# Designing a minibinder for a PadR family transcriptional regulator

The target is a PadR family transcriptional regulator from unclassified Bacteroidota.

Target sequence: MYITLNKHKNAQLIYFILKVLKEKYACAHEIKLKLESAHISYQGKDFFPVLSQLLLNKHLCYNWINKKGNPVKYYHLTRNGNSFMKSIAVN

Starting binder sequence: DSTITIDIDVEENSTRYTVLIGGIKITLTVEKVGVGDYRLTIVIYDSNDRELSRIELRDLTEDAAQMIVIDILVKLANQ

Folding the sequences together gives this model.
């Protein structure tokens, strides 16, 4: 499987999504809140494309959690994702 | 050895996912058409780039549109 993102480089966004999920699994909204509270600069249009890339590369997985009758995806860092995060340490 | 290629093209108000699998091309385009208002267009092409089918989903939140895209991509990758 070959996955390419266009010319946008997202190394900081990738690293901090992985870092957030290393601490605790989270839904997309909670990830965004943590990135913003940590003052991580990223473009909103890149968030879900990067998340898709991490899922397709099996760096993340997810399960469904029912929140007040609404199913919500909660993302988890995999062992492969943890190894990947270490390989791309802050650049 | 891959049987699937996925290209992700991110623009200011749209993201296009282009999937090549076998002789089939599938595009999934998430387009921002207003504040909190998104459209998902899924097009399937044959090996000659002729459109076989088209589905357009309107009035989606960003999360809903991207959730549908992610589910489709993961299923295609795991076929």
């Amino acid at each position: 499987m070959y996955i390419t993102l266009n010319k946008h480089k997202n190394a900081q966004l990738i690293y901090f999504i992985l870092k957030v999920l290393k601490e605790k699994y989270a839904c997309a909204h909670e990830i965004k809140l943590k990135l913003e509270s940590a003052h991580i600069s990223y473009q909103g249009k890149d968030f879900f494309p990067v998340l898709s890339q991490l899922l397709l590369n099996k760096h993340l997985c997810y399960n469904w959690i029912n929140k007040k009758g609404n199913p919500v995806k909660y993302y988890h860092l995999t062992r492969n994702g943890n190894s990947f995060m270490k390989s791309i340490a802050v650049n | 050895d891959s049987t699937i290629t996925i290209d992700i093209d991110v623009e200011e108000n749209s993201t296009r996912y282009t999937v090549l699998i076998g002789g089939i091309k599938i595009t999934l385009t998430v387009e921002k058409v207003g504040v909190g208002d998104y459209r998902l267009t899924i097009v399937i092409y044959d090996s000659n780039d002729r459109e076989l089918s088209r589905i357009e989903l309107r009035d989606l939140t960003e999360d809903a549109a991207q959730m549908i895209v992610i589910d489709i991509l993961v299923k295609l990758a795991n076929q």

All the structures and binding outcomes here are computed, and none has been measured.

## The binder's helix

Is the Q66L mutant a better binder than the starting design, whose helix residue Gln66 rests against the target's Phe48? Yes, it is predicted to be better, and it becomes the working design. Leu66 keeps Phe48 and also reaches target Leu51, Ser52 and Leu55, while the binder's Tyr17 gains a hydrogen bond to Ser52. A nonpolar side chain probably suits this largely hydrophobic patch better than an amide.

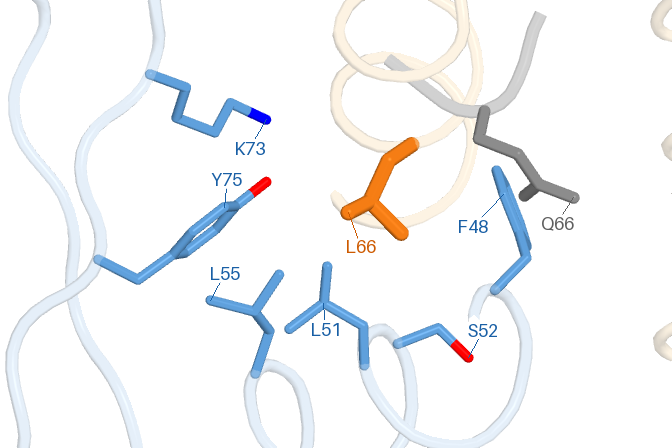
Q66L near Phe48, Leu51, Ser52 and Leu55, with the old side chain gray, the new one orange and target residues blue. In every panel, a dashed line is a polar contact in that particular model; only those that persist from model to model count as bonds in the text.

Should we expect a boost from M67E, where the binder's Met67 only grazes target Tyr62, Trp64 and Lys73? Yes, a boost is predicted, and this replacement is carried forward. Glu67 hydrogen-bonds to Tyr62, lies against Trp64 and forms a salt bridge with Lys73. Its carboxylate seems to satisfy polar partners that methionine leaves unused.

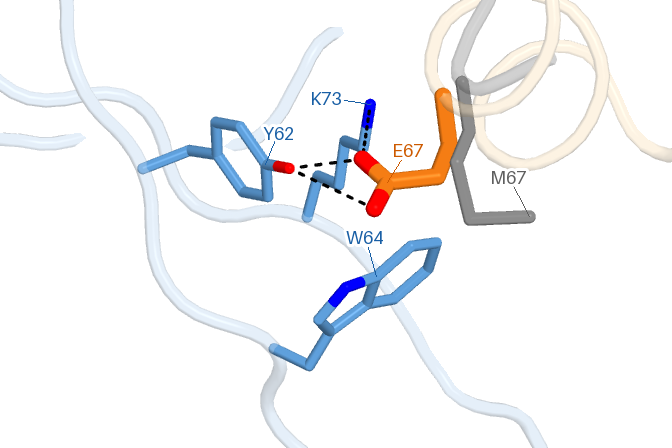
M67E with the target's Tyr62, Trp64 and Lys73.

The binder's Leu73 sits against target Leu56, so does L73W strengthen the hold? No, predicted binding is far weaker. The mutant has no reliable modelled placement on the target, but a plausible explanation is that tryptophan is too bulky for this leucine-to-leucine contact.

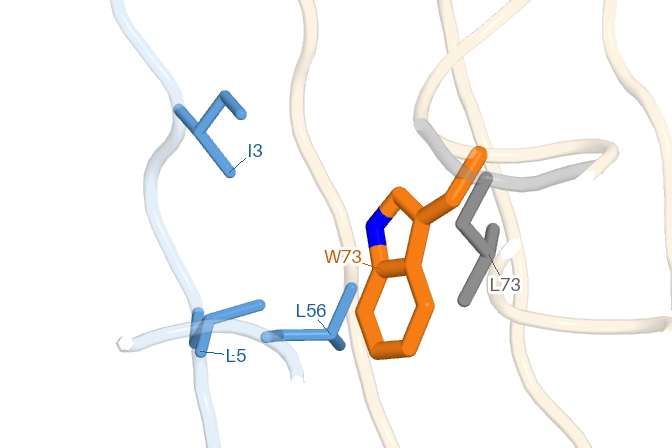
L73W laid onto the earlier design's pose, with the target's Ile3, Leu5 and Leu56.

## The N-terminal loop and the helix

Does T3W, at a binder loop position touching target Tyr2, make a better binder than the working design? No, the prediction is a poorer one. Trp3 touches the same tyrosine and finds no new partner, while the binder's distant Asp63 loses a backbone hydrogen bond to target Lys73. The local contacts do not explain the decline.

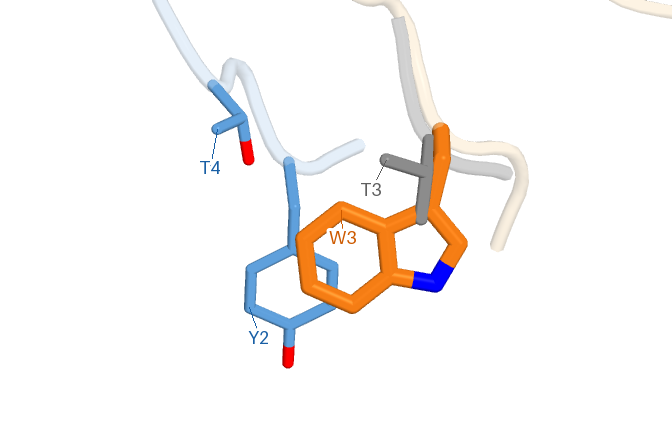
T3W beside the target's Tyr2 and Thr4.

The binder's Glu67 engages target Tyr62, Trp64 and Lys73; is E67L likely to boost binding? No, expect a decline. Leu67 retains only the contact with Trp64. Losing both the hydrogen bond and the salt bridge probably costs more than a hydrophobic side chain can return here.

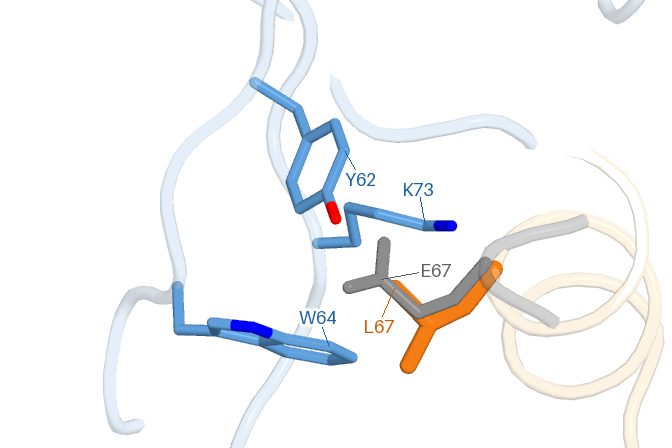
E67L with the target's Tyr62, Trp64 and Lys73.

Does D63E tighten the grip, given that the helix's Asp63 touches target Trp64 and hydrogen-bonds with Lys73? No, modelled binding gets weaker. Glu63 instead meets target Phe48 and hydrogen-bonds to Tyr75, and the binder's Glu62 loses its salt bridge to target Lys32. The charge is unchanged, so the extra length may be what unsettles the neighbouring contacts.

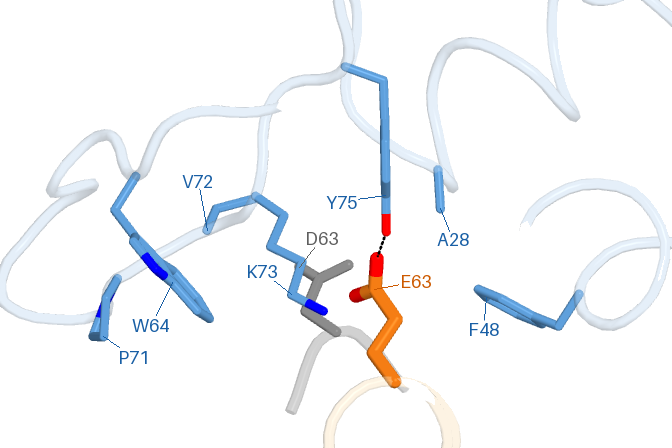
D63E among target residues including Phe48, Trp64, Lys73 and Tyr75.

## Along the first strand

Is V10L an improvement, where the binder's Val10 nestles against target Lys45 and Pro49? No, it is predicted to be a far poorer binder, and no dependable arrangement of the complex emerges. Valine is compact and favors strands, so the longer leucine may fit both the strand and this surface less well.

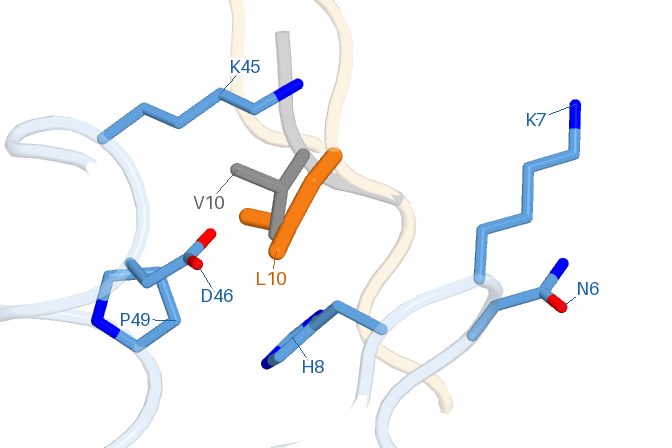
V10L near target residues including Lys45, Asp46 and Pro49.

Should S2L boost binding, at a binder loop position whose backbone hydrogen-bonds to that of target Tyr2? No, expect a large decline. Leu2 merely brushes target Met1 and Tyr2, and the binder's Asp63 loses its hydrogen bonds to target Lys73. Leucine may disturb the start of the backbone pairing while burying little in return.

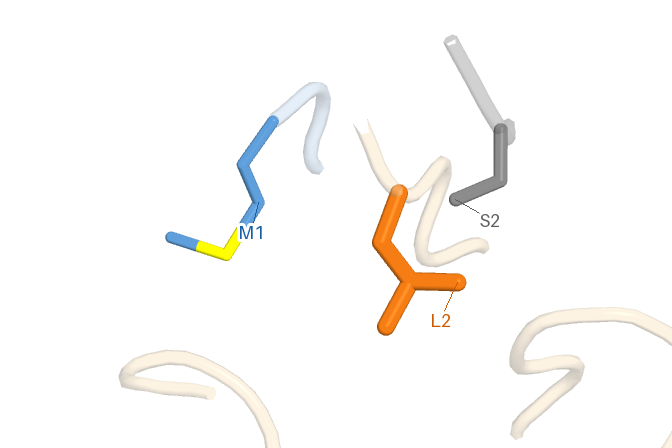
S2L beside the target's Met1.

The binder's Asp7 hydrogen-bonds to target Asn6, so does D7P strengthen the interaction? No, computed binding is far weaker, with no trustworthy pose. Proline removes the polar side chain, lacks an amide hydrogen and restricts the backbone, which probably disrupts the strand that pairs with the target.

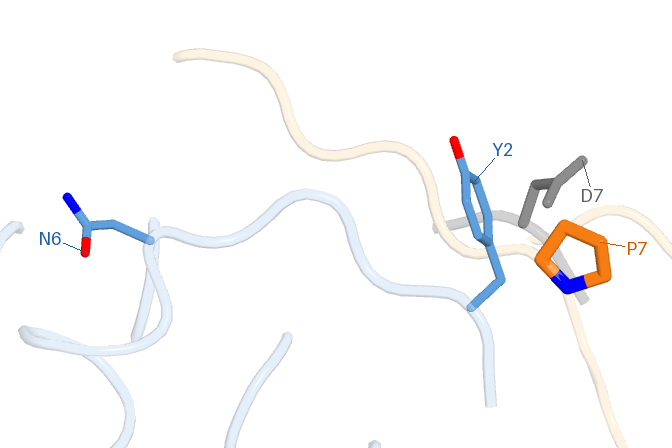
D7P with the target's Tyr2 and Asn6.

Is I8Q better than the working design, whose Ile8 makes a backbone hydrogen bond with target Asn6? No, it is predicted to be far poorer. Gln8 touches target Pro49 and hydrogen-bonds to its backbone and to Ser52. These additions apparently cannot make up for isoleucine, which may be better at keeping the strand in shape for pairing.

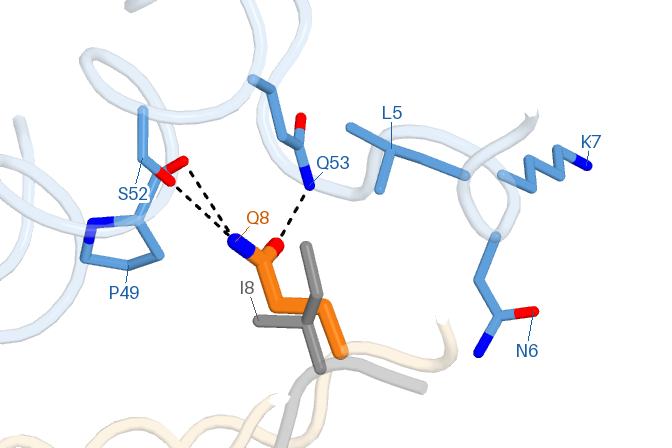
I8Q near target residues including Asn6, Pro49 and Ser52.

## Where the helix and strand meet the target

Can we expect a boost from E67V, which replaces the binder glutamate bonded to target Tyr62 and Lys73? No, a decline is predicted. Val67 still touches target Trp64 and Lys73 but forms neither the hydrogen bond nor the salt bridge. As with leucine, nonpolar contact seems an inadequate substitute for the carboxylate.

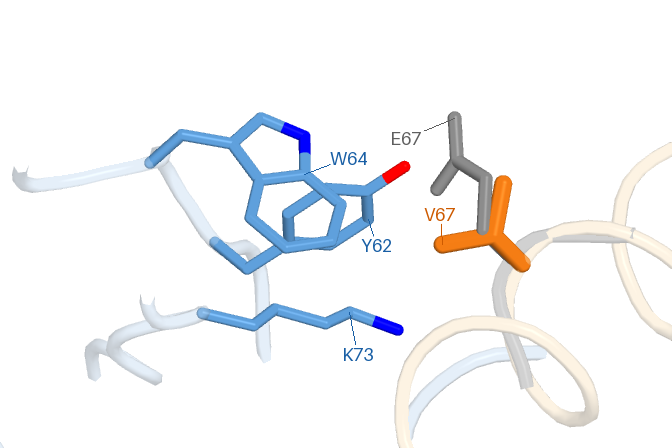
E67V with the target's Tyr62, Trp64 and Lys73.

The binder's Ile6 lies against target Ile3 and Leu5 and pairs its backbone with Thr4 and Asn6; does I6P strengthen the hold? No, predicted binding weakens greatly, and the binder cannot be placed with confidence. Proline cannot donate a backbone hydrogen bond, so it probably breaks the pairing between the chains.

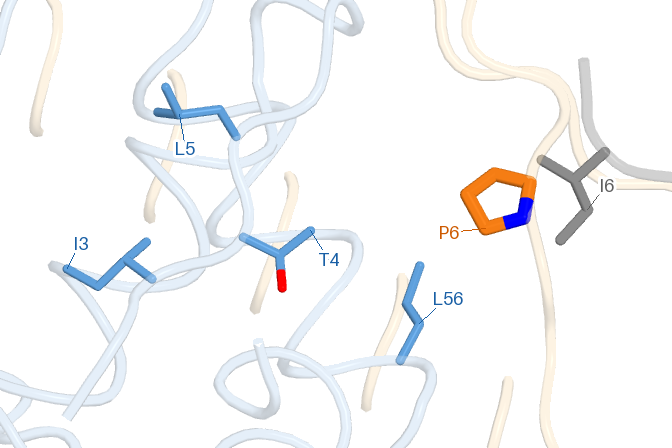
I6P with the target's Ile3, Thr4, Leu5 and Leu56.

Does I8Y make a better binder, replacing the strand isoleucine whose backbone pairs with target Asn6? No, the prediction is a far poorer one. The binder shifts, and Tyr8 touches target Pro49 while the binder's Val10 loses that contact. The binder's Tyr17 also leaves target Phe48 and Ser52. The ring may be accommodated only at the expense of the strand's fit.

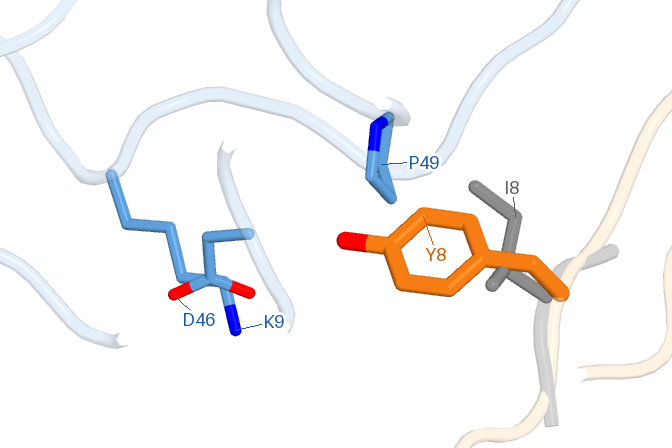
I8Y, with the old binder laid onto the new pose, near the target's Lys9, Asp46 and Pro49.

Is a boost likely from A77Y, where the helix's Ala77 contacts target Met1 and Ile3? No, expect a steep decline. Tyr77 keeps only Met1, the binder's Ile6 loses target Ile3, and its Glu67 loses the bonds to target Tyr62 and Lys73. A large ring here may nudge the helix away from its partners.

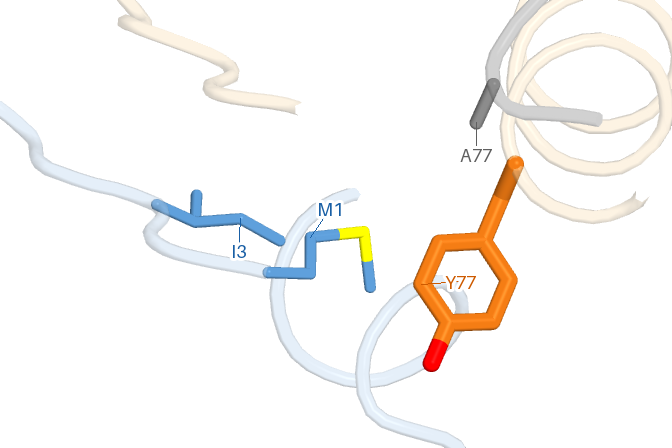
A77Y with the target's Met1 and Ile3.

Does E67K strengthen binding, at the binder position that hydrogen-bonds to target Tyr62 and forms a salt bridge with Lys73? No, modelled binding is far weaker, and no convincing pose is found. The replacement would put a positive charge beside Lys73, and repulsion could explain why it fares worse than leucine or valine.

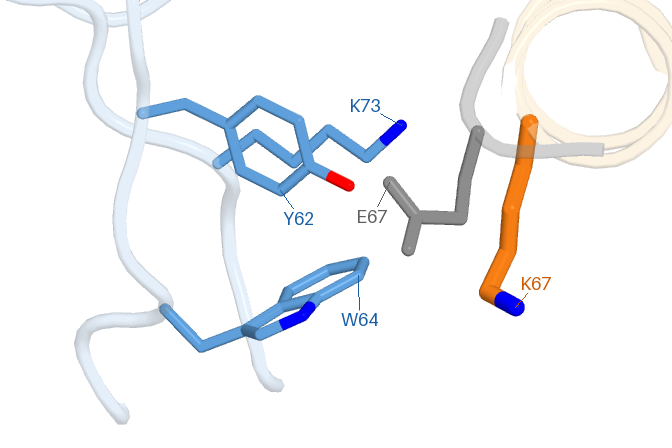
E67K with the target's Tyr62, Trp64 and Lys73.

Is I8W an improvement on the binder's Ile8, with its backbone link to target Asn6? No, it is predicted to be poorer. Trp8 reaches target Ile3, Leu5 and Pro49, but the binder moves and its Val10 again loses Pro49. The broader hydrophobic contact may soften the loss relative to glutamine and tyrosine, yet none of these preserves isoleucine's backbone bond to Asn6.

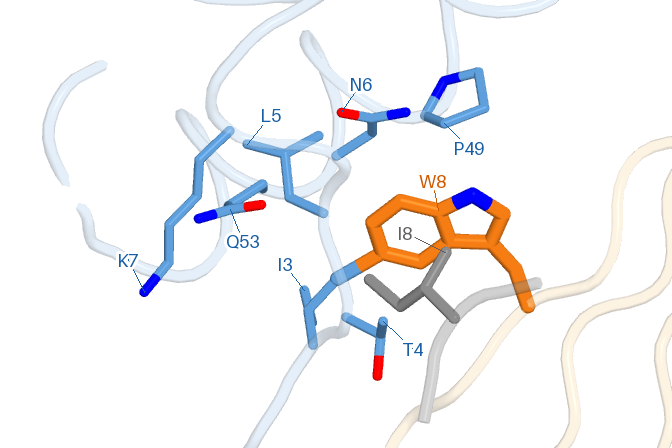
I8W among target residues including Ile3, Leu5, Asn6 and Pro49.

## The helix around the target's Phe48 and Leu55

Should we expect a boost from L66Y, where the binder's Leu66 touches target Phe48, Leu51, Ser52 and Leu55? Yes, a large boost is predicted, and this mutant becomes the working design. The binder shifts, and Tyr66 lies against Phe48 and Pro49. The binder's Asp63 gains Phe48 and a salt bridge to target Lys32, and its Glu67 hydrogen-bonds to target Tyr75. Aromatic rings pack well against phenylalanine and proline, so the ring and the reseated helix may both contribute.

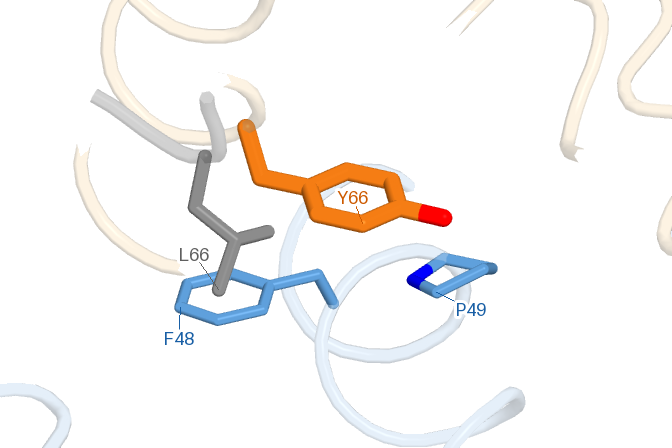
L66Y, with the old binder laid onto the new pose, beside the target's Phe48 and Pro49.

The binder's Ile70 rests on target Leu55 and Tyr62, so does I70V strengthen the hold? No, predicted binding is far weaker. Val70 touches target Ser52 and Leu55 but misses Tyr62, and the links from binder Asp63 to target Lys32 and from binder Glu67 to target Tyr75 disappear. Isoleucine's extra carbon probably helps seat the whole helix.

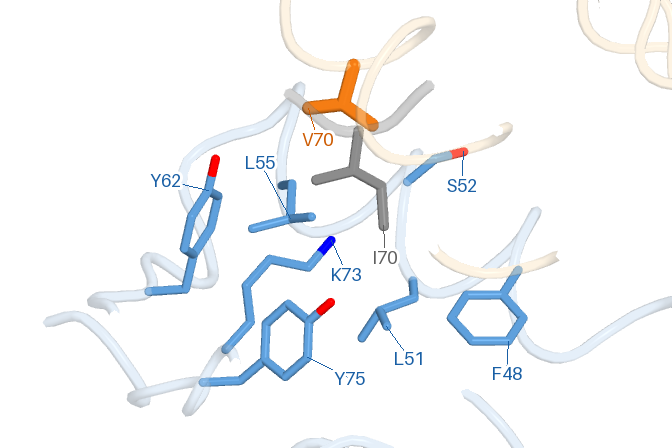
I70V among target residues including Ser52, Leu55 and Tyr62.

## What the target wants

The best design carries Q66Y+M67E, with Tyr66 reached by way of leucine, and it is predicted to bind far better than the starting design.

Its sequence: DSTITIDIDVEENSTRYTVLIGGIKITLTVEKVGVGDYRLTIVIYDSNDRELSRIELRDLTEDAAYEIVIDILVKLANQ

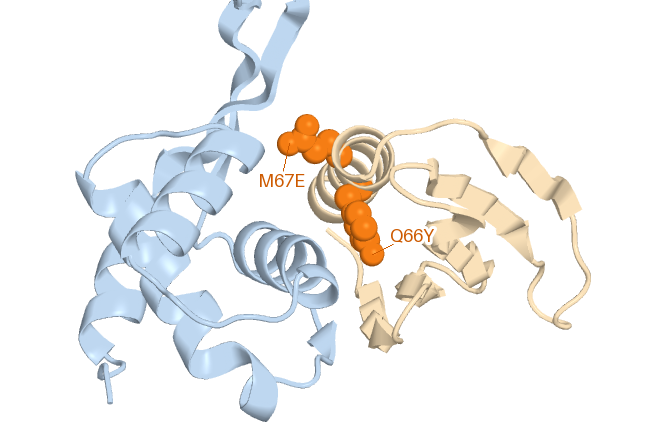
The whole final complex, with the target pale blue, the binder pale orange and side chains that differ from the start as orange spheres.

The predictions favor a binder that pairs a strand with the target's N-terminal residues and lays a helix across the neighbouring surface. On that strand, the backbones of Ile4, Ile6 and Ile8 bond to target Tyr2 and Thr4, and Val10 covers target Lys45 and Pro49. Isoleucine is preferred at binder position 8 and valine at 10, and proline is best avoided at 6 and 7. Enlarging the binder's Ser2 or Thr3 with leucine or tryptophan, respectively, is also disfavored.

On the binder's helix, the predictions favor tyrosine at 66 against target Phe48 and Pro49, isoleucine at 70 against Leu55 and Tyr62, leucine rather than tryptophan at 73, and alanine rather than tyrosine at 77. Acidic side chains complete this face. The binder's Glu62 and Asp63 pair with target Lys32, and its Asp71 bonds to target Tyr62 and Lys73. Binder position 67 does best with glutamate, which in the final pose touches target Lys73 and hydrogen-bonds to Tyr75. Nonpolar residues there are disfavored, and lysine most of all. Throughout, exact size appears to matter, since a single carbon added at binder position 10 or 63, or removed at 70, lowers predicted binding.